Client: The target is UPF0102 protein SAMN05421659_11636, from Bacillota. Its sequence is MALNKRVIGAIWEQAAINYLKNIGYEILETNYRCRIGEIDIIAKDEEYFVFIEVKYRKTSFMGDPFDAINSKKQNTIRKTASYYLLCHNLGENTPCRFDAVGILGITITLIKDAF
The starting binder, a 74-residue minibinder, is SKKEKYEEMADEFDDLLEKFVEEYTKELLDELFEKIFELAKLQYEINGGSDAATSFNIFVSMLIEAYKEYQKQQ

Modelled complex:
Amino acid sequence: MALNKRVIGAIWEQAAINYLKNIGYEILETNYRCRIGEIDIIAKDEEYFVFIEVKYRKTSFMGDPFDAINSKKQNTIRKTASYYLLCHNLGENTPCRFDAVGILGITITLIKDAF
Amino acid sequence: SKKEKYEEMADEFDDLLEKFVEEYTKELLDELFEKIFELAKLQYEINGGSDAATSFNIFVSMLIEAYKEYQKQQ
Repeated sequence: MALNKRVIGAIWEQAAINYLKNIGYEILETNYRCRIGEIDIIAKDEEYFVFIEVKYRKTSFMGDPFDAINSKKQNTIRKTASYYLLCHNLGENTPCRFDAVGILGITITLIKDAF
Repeated sequence: SKKEKYEEMADEFDDLLEKFVEEYTKELLDELFEKIFELAKLQYEINGGSDAATSFNIFVSMLIEAYKEYQKQQ
């Protein structure tokens, strides 16, 4: 059961990665983890370092995939992104953005600047 | 509505995918290909062609890779 959920999550994440590549993002890291938190995908879109949360929903009656990113998770992702930038000798003024990828069935939706 | 029908079929697709990762059978793989086609058709009718084609190609490519892995394990 736990193995299946990990495999399922990897499938959805790979679909998001393939989509992002298709629209021109350069994938830098996947499943970035540190003591502060984790980020599903780190990518480059033109000058922007983009930190991306992937969400999928089993049923839409639970709401839009993007409704699940609460403020606590957003803050953790922001702190984790700051740590990533620091570790790569990138300053606080580095252009960066936080995107979300939502998946419902096979439909993949990107929201730039989602949080 | 077509959107509600899409969402019901998406739930069926998700359930099939969960079964497939557990059992890894050709029958489930064939069902997944058929479901992806039906979802892509509905997505095309709802939203138009370019997003549906991109979604279809991504998921078909992923299932083809899964099929190759299945055959190596046989």
Everything said here about structure or binding is a computed prediction, resting on a model's own score for the interface and not on any measurement.
The first round combines Y6L on the binder's helix 1, I36T on helix 2 and F59M on helix 3. How does Y6L/I36T/F59M fare?

Consultant: It scores far below the reference in silico, so the starting design stays. Y6 hydrogen-bonds to T107 of the target and to the backbone of L104, I106 and T107. I36 packs against I106, and F59 fills a space between W12, A15, I106 and I108. The model can't place the variant reliably, so its new contacts are unknown. Leucine can't make Y6's side-chain hydrogen bonds, which probably matters, but the three substitutions can't be separated.

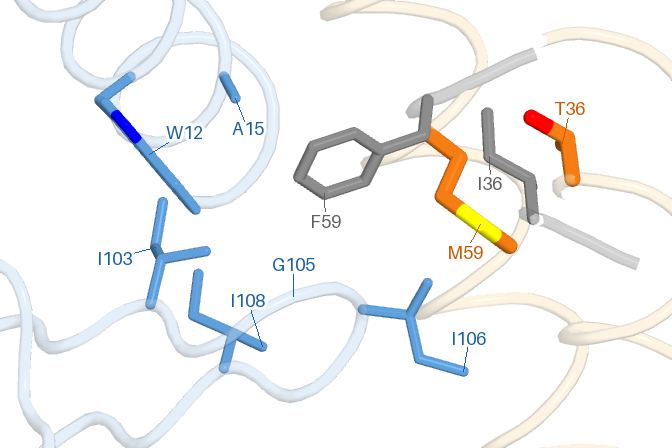
Close-up of I36T and F59M with target residues W12, A15, I103, G105, I106 and I108 in blue, the old side chains gray and the new ones orange. Dashes in these pictures mark polar contacts in a single prediction; the description keeps to bonds found in a majority of the models.

Client: Next is E7D/V21T, both on helix 1. What do the predictions say?

Consultant: A large predicted loss, and the reference is unchanged. E7 only grazes the target's S60 and L104, whereas V21 sits snugly on N4, V7 and I8. No trustworthy placement comes back for the variant. Threonine is close to valine in size but more polar, which may suit the nonpolar V7 and I8 less well.

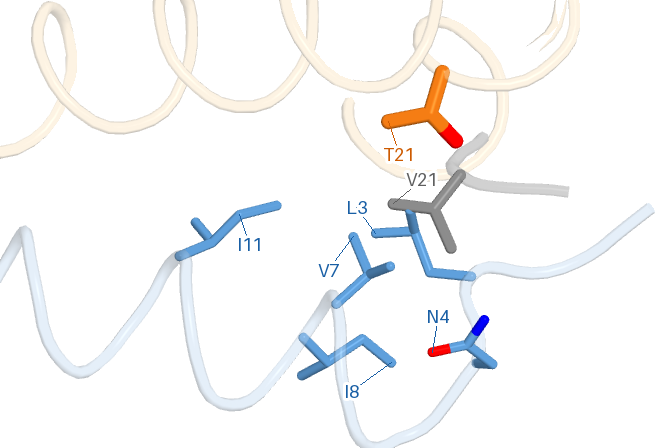
Close-up of V21T with target residues L3, N4, V7, I8 and I11.

Client: Now two neighbors on helix 3: F59H/M62I. F59 faces the target's W12, A15, I106 and I108, and M62 faces I11, Q14 and A15.

Consultant: Computed binding goes down sharply, and the reference holds. Here too the variant's position is too uncertain to read contacts from. Histidine is aromatic but more polar than phenylalanine, so it is plausibly a poorer match for that mostly nonpolar surface. The round doesn't show how much M62I contributes.

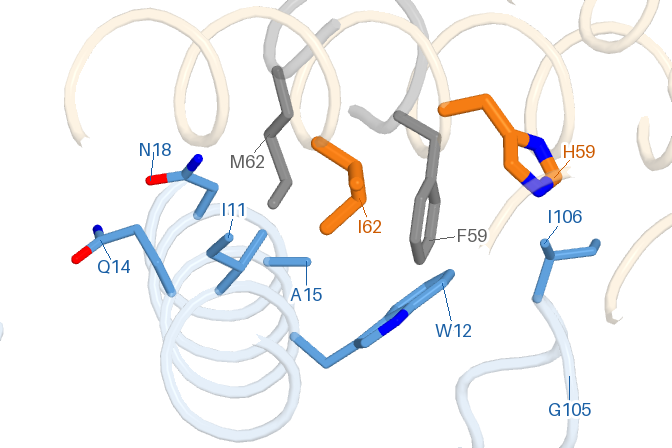
Close-up of F59H and M62I with target residues I11, W12, Q14, A15, N18, G105 and I106.

Client: What about N47T/S55H? N47, on helix 2, has no lasting contact with the target. S55, on helix 3, touches I106 and hydrogen-bonds to its backbone.

Consultant: This one outperforms the reference in silico and replaces it, so T47 and H55 are carried forward. T47 still makes no lasting contact. H55 reaches further than serine did, covering the target's Y19, I106, T107 and I108, and its hydrogen bond now goes to the backbone of I108. The larger side chain likely helps by covering more of the target, though N47T was changed alongside it.

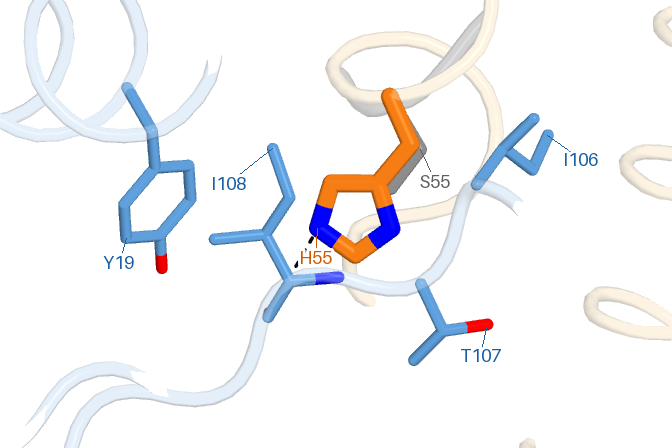
Close-up of S55H with target residues Y19, I106, T107 and I108.

Client: On that new reference, D14L/L17E swaps character at two helix 1 positions. D14 lies lightly near the target's W12 and K58, and L17 packs on I8, I11 and W12.

Consultant: It is computed to be unfavorable, so D14 and L17 remain. L14 does gain contacts with W12, Y56 and K58, but E17 keeps only W12. Nearby, E18 loses I8, E22 loses its hydrogen bond to N4, and H55 loses I106. A charged glutamate is probably a poor partner for I8 and I11.

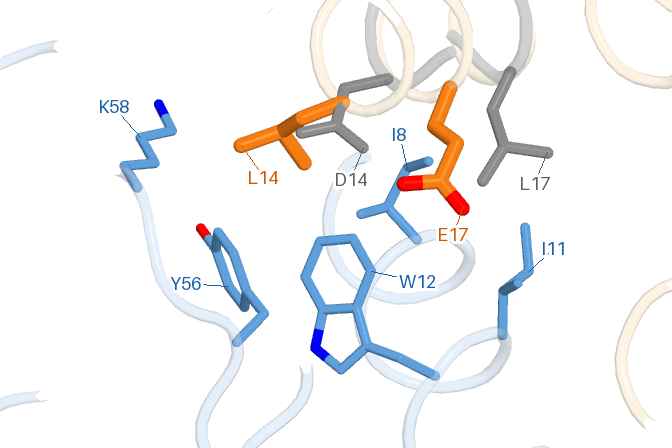
Close-up of D14L and L17E with target residues I8, I11, W12, Y56 and K58.

Client: The next round is E7Y/V21S on helix 1 with D51Y on helix 3. In the reference, E7 and D51 make only slight contact, with the target's M62 and Y19 respectively.

Consultant: It underperforms by a wide margin in silico, and the reference stands. The tyrosines find new partners: Y7 meets K58 and T59, and Y51 meets I106 and I108. S21, however, gives up V7 and I8 and is left near A2. The whole binder also shifts, costing L17 and E18 their contact with I8 and E22 its hydrogen bond to N4. Serine is small and polar, so losing valine's nonpolar contact may be part of the cost.

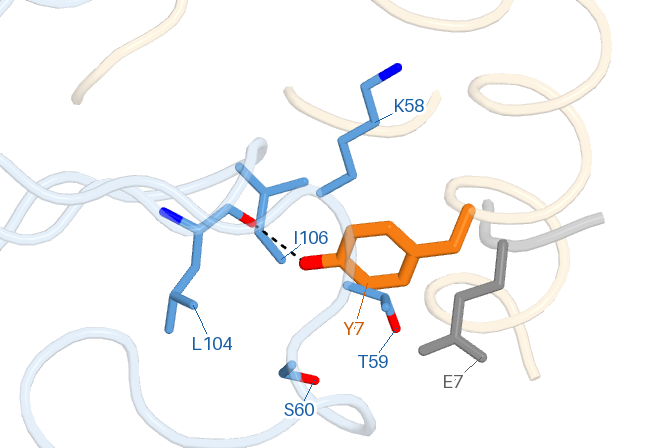
Close-up of E7Y, with the old binder laid onto the new pose, and target residues K58, T59, S60, L104 and I106.

Client: Then E7M/D14I on helix 1, with L39Y on helix 2, where L39 rests on the target's I106?

Consultant: Another large drop in computed binding, with nothing carried forward. The model gives no dependable placement, so the contacts can't explain the result. One possible factor is that isoleucine removes D14's negative charge close to the target's positively charged K58.

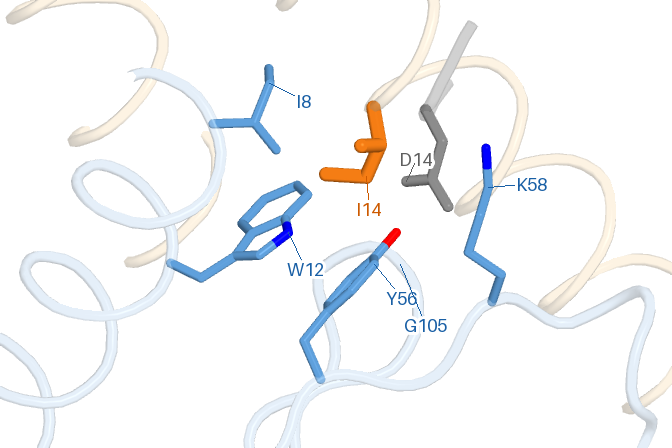
Close-up of D14I, with the variant laid onto the earlier design's pose, and target residues I8, W12, Y56, K58 and G105.

Client: How about I36V/Q43E on helix 2 with F59Y on helix 3? Q43 packs on the target's T107 and hydrogen-bonds to it.

Consultant: It scores far below the reference, which is kept. V36 still packs on I106, and E43 keeps the hydrogen bond to T107 but not the packing. Y59 holds on to I106 alone, losing W12, A15 and I108. There are gains elsewhere, including a hydrogen bond from S61 to N18, but L17 loses I11, V21 loses V7 and E22 loses its hydrogen bond to N4. Tyrosine's added hydroxyl may fit badly among the nonpolar residues around position 59.

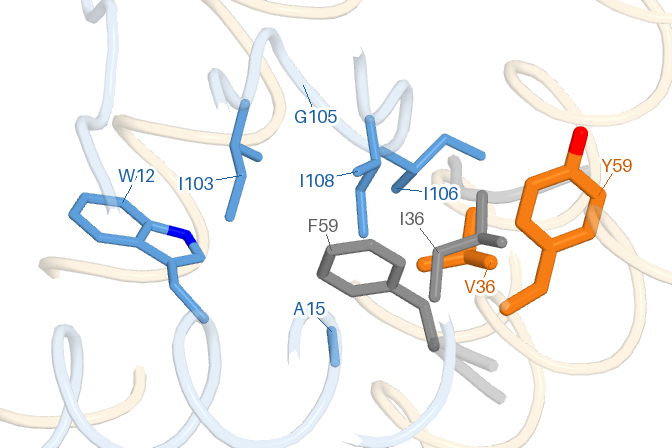
Close-up of I36V and F59Y with target residues W12, A15, I103, G105, I106 and I108.

Client: E22Q/H55R/I58K comes next. E22, on helix 1, hydrogen-bonds to the target's N4. On helix 3, H55 has the contacts already described, and I58 packs on A15, N18, Y19 and I108.

Consultant: A steep predicted loss; E22, H55 and I58 stay. The variant can't be placed with confidence. Lysine would bring a positive charge to a spot where isoleucine meets A15 and I108, which is a likely problem, though any of the three could be responsible.

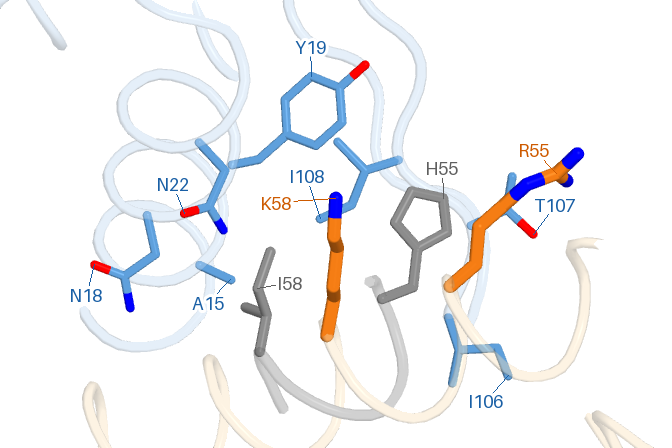
Close-up of H55R and I58K with target residues A15, N18, Y19, N22, I106, T107 and I108.

Client: Now F13I/E18D on helix 1 with L39F on helix 2. F13 packs on the target's G105 and I106, while E18 packs on I8 and forms a salt bridge with K58.

Consultant: Computed binding falls a long way, so the reference is retained. F39 keeps I106 and adds G105, but I13 has no lasting contact and D18 merely skims N4 and I8. Y6 also loses its hydrogen bonds to the backbone of L104, I106 and T107. Aspartate is shorter than glutamate, which may be why the salt bridge to K58 disappears.

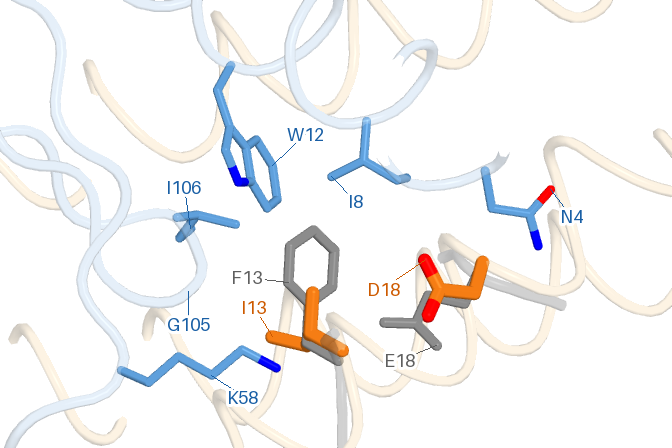
Close-up of F13I and E18D with target residues N4, I8, W12, K58, G105 and I106.

Client: What does A10S/L17M on helix 1 do, together with A40D on helix 2? A10 and A40 lie at the edge of contact, near the target's G105 and I106 respectively.

Consultant: It is computed to be strongly unfavorable and isn't adopted. S10 actually gains, packing on L104 and hydrogen-bonding to the backbone of G105. M17 keeps I8 and I11 but loses W12, and H55 loses I106. D40 stays near I106, where its charge may be unwelcome. These modest contact changes don't fully account for so large a drop.

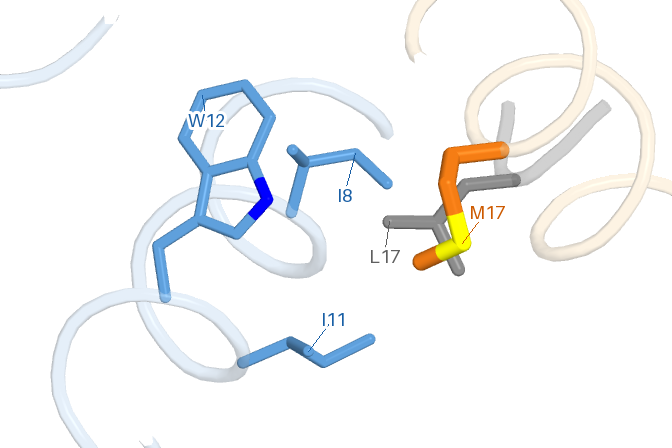
Close-up of L17M with target residues I8, I11 and W12.

Client: Consider F56M/F59Y, both on helix 3. F56 only brushes the target's I106.

Consultant: It lands far below the reference in silico, and both phenylalanines remain. No reliable placement is available to show what happens to the contacts. As before, tyrosine's extra polarity at 59 is a plausible cost, but F56M can't be ruled out.

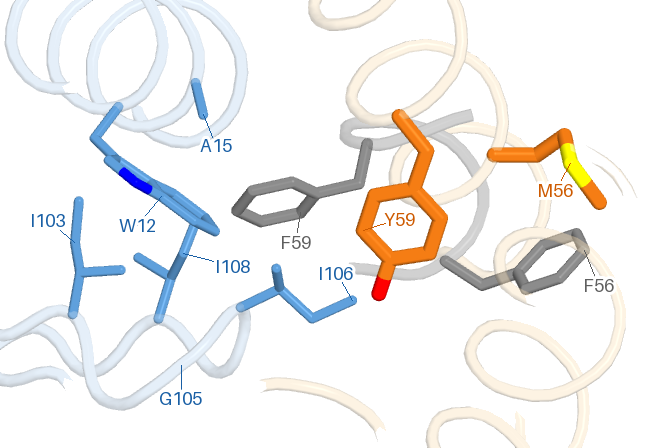
Close-up of F56M and F59Y with target residues W12, A15, I103, G105, I106 and I108.

Client: And E18N/Q43S/F56G, with one substitution on each helix?

Consultant: A large predicted loss again, and the reference stays put. The variant's placement is too uncertain to interpret. Asparagine is uncharged, so it can't form E18's salt bridge with the target's K58, which may contribute. Q43S and F56G also cut side chains down, and nothing here separates the three.

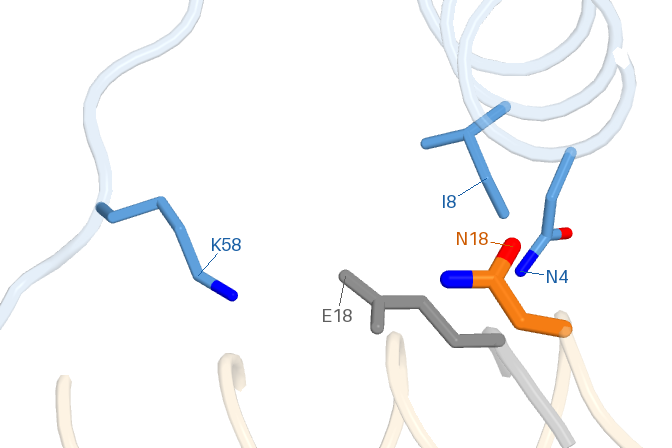
Close-up of E18N, with the variant laid onto the earlier design's pose, and target residues N4, I8 and K58.

Client: The following round stays on helix 2: D30N/L39M/Q43E. D30 has no lasting contact with the target.

Consultant: It scores above the reference and takes its place, so N30, M39 and E43 are carried forward. M39 keeps I106 and adds G105. E43 keeps both the packing and the hydrogen bond to T107, and N30 remains out of contact. Elsewhere, Y6 packs on T107, D14 forms a salt bridge with R57, and D51 packs on Y19. Methionine's long, nonpolar side chain probably suits this spot, but the gain belongs to the set.

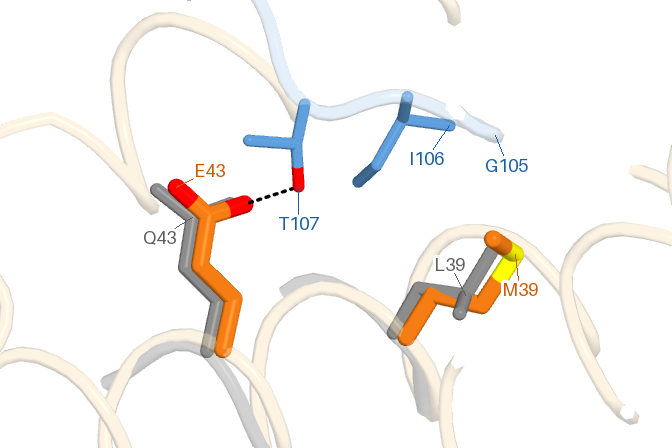
Close-up of L39M and Q43E with target residues G105, I106 and T107.

Client: Against that updated reference, I36F/I46R also sits on helix 2. I46 packs on the target's F61.

Consultant: Computed binding goes down heavily, and the reference is kept. F36 still packs on I106, but R46 has no lasting contact. The binder moves: I58 gains I106 and I108, and S61 gains a hydrogen bond to N18, while Y6 loses F61, E43 loses its packing on T107, and D51 loses a hydrogen bond to Y19. Losing isoleucine's nonpolar contact with F61 may be part of the reason.

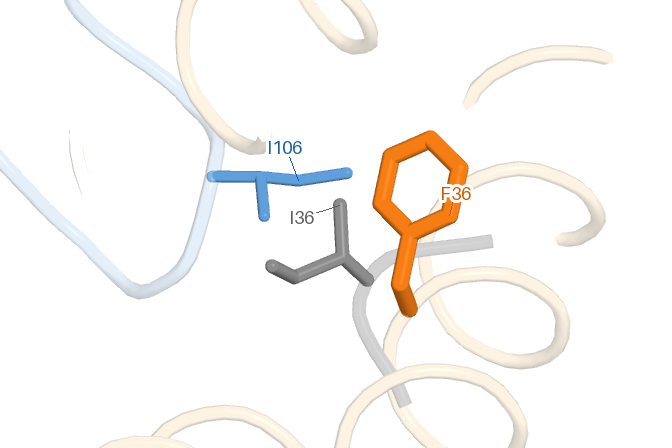
Close-up of I36F with target residue I106.

Client: F13T on helix 1 with M62L on helix 3 is next. What changes?

Consultant: Essentially nothing in computed binding, so the reference carries on without them. T13 loses G105 and I106, and L62 keeps Q14 and A15 but not I11. Y6 loses F61 and T107, and A10 loses L104. With so many contacts gone, the contacts alone don't explain the level result.

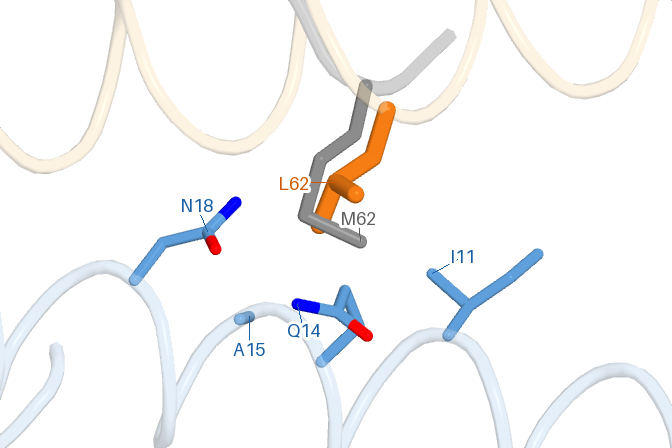
Close-up of M62L with target residues I11, Q14, A15 and N18.

Client: Then E7L on helix 1 with M62I/A66M on helix 3. In the reference, neither E7 nor A66 has a lasting contact with the target.

Consultant: A predicted gain, so L7, I62 and M66 join the reference. L7 now packs on L104. I62 keeps Q14 and A15 but gives up I11, which M66 picks up. I58 also gains I108. On the other side, Y6 loses T107, A10 loses L104, and D11 loses a salt bridge with R57. The added nonpolar contacts at 7 and 66 probably outweigh those losses, though the substitutions weren't tested apart.

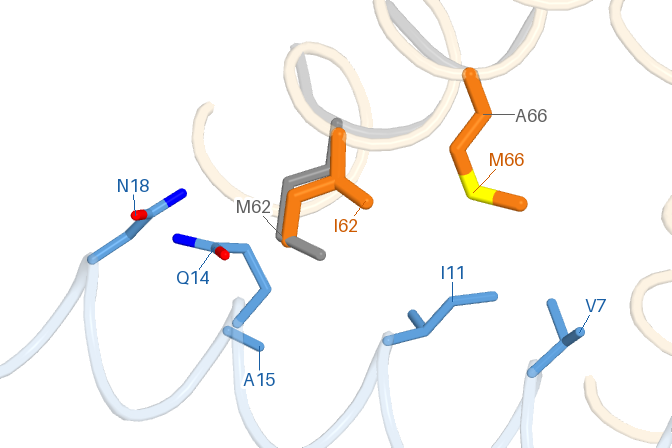
Close-up of M62I and A66M with target residues V7, I11, Q14, A15 and N18.

Client: Which design finishes as the overall best?

Consultant: The one from that last round. It combines E7L, D30N, L39M, Q43E, N47T, S55H, M62I and A66M, and scores far above the starting design in silico. Its sequence is SKKEKYLEMADEFDDLLEKFVEEYTKELLNELFEKIFEMAKLEYEITGGSDAATHFNIFVSILIEMYKEYQKQQ

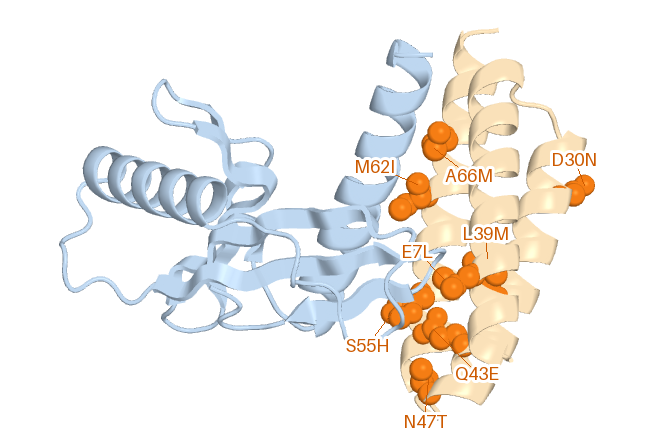
The whole final complex, with the target in pale blue, the binder in pale orange and the side chains that differ from the start as orange spheres.

Client: So what does this target want from a binder?

Consultant: Mostly well-fitted nonpolar side chains, with a few polar ones in set places. No substitution was tested alone, so these are leanings in the predictions, not proofs.

The predictions favor phenylalanine at 59, against the target's W12, A15, I106 and I108; methionine, histidine and tyrosine there all came in rounds with large losses. They also favor leucine at 17 and valine at 21, facing the helix that carries I8, and isoleucine at 58. At 36, isoleucine is the safe choice, but valine and phenylalanine kept its contact with I106 in losing rounds, so its own weight is unclear. Methionine at 39 and 66 and leucine at 7 belong to winning sets.

Among polar positions, Y6 is worth keeping for its hydrogen bonds around L104 to T107, and H55 for its broad contact and its bond to the backbone of I108. A long side chain at 43 can reach T107, though glutamate appeared in both a losing and a winning round. Acidic residues at 14 and 18 suit the side of the target near K58, and E22 pairs with N4.

Some positions are less settled. At 62, isoleucine appeared in both a loss and a gain, and leucine in a level round. At 13, threonine came with no change and isoleucine with a large loss.

What to avoid, on these predictions, is charge where the target is nonpolar, as with L17E, I58K and I46R, and added polarity at 21 or 59. New contacts alone are also a poor guide: several losing variants gained some while disturbing others.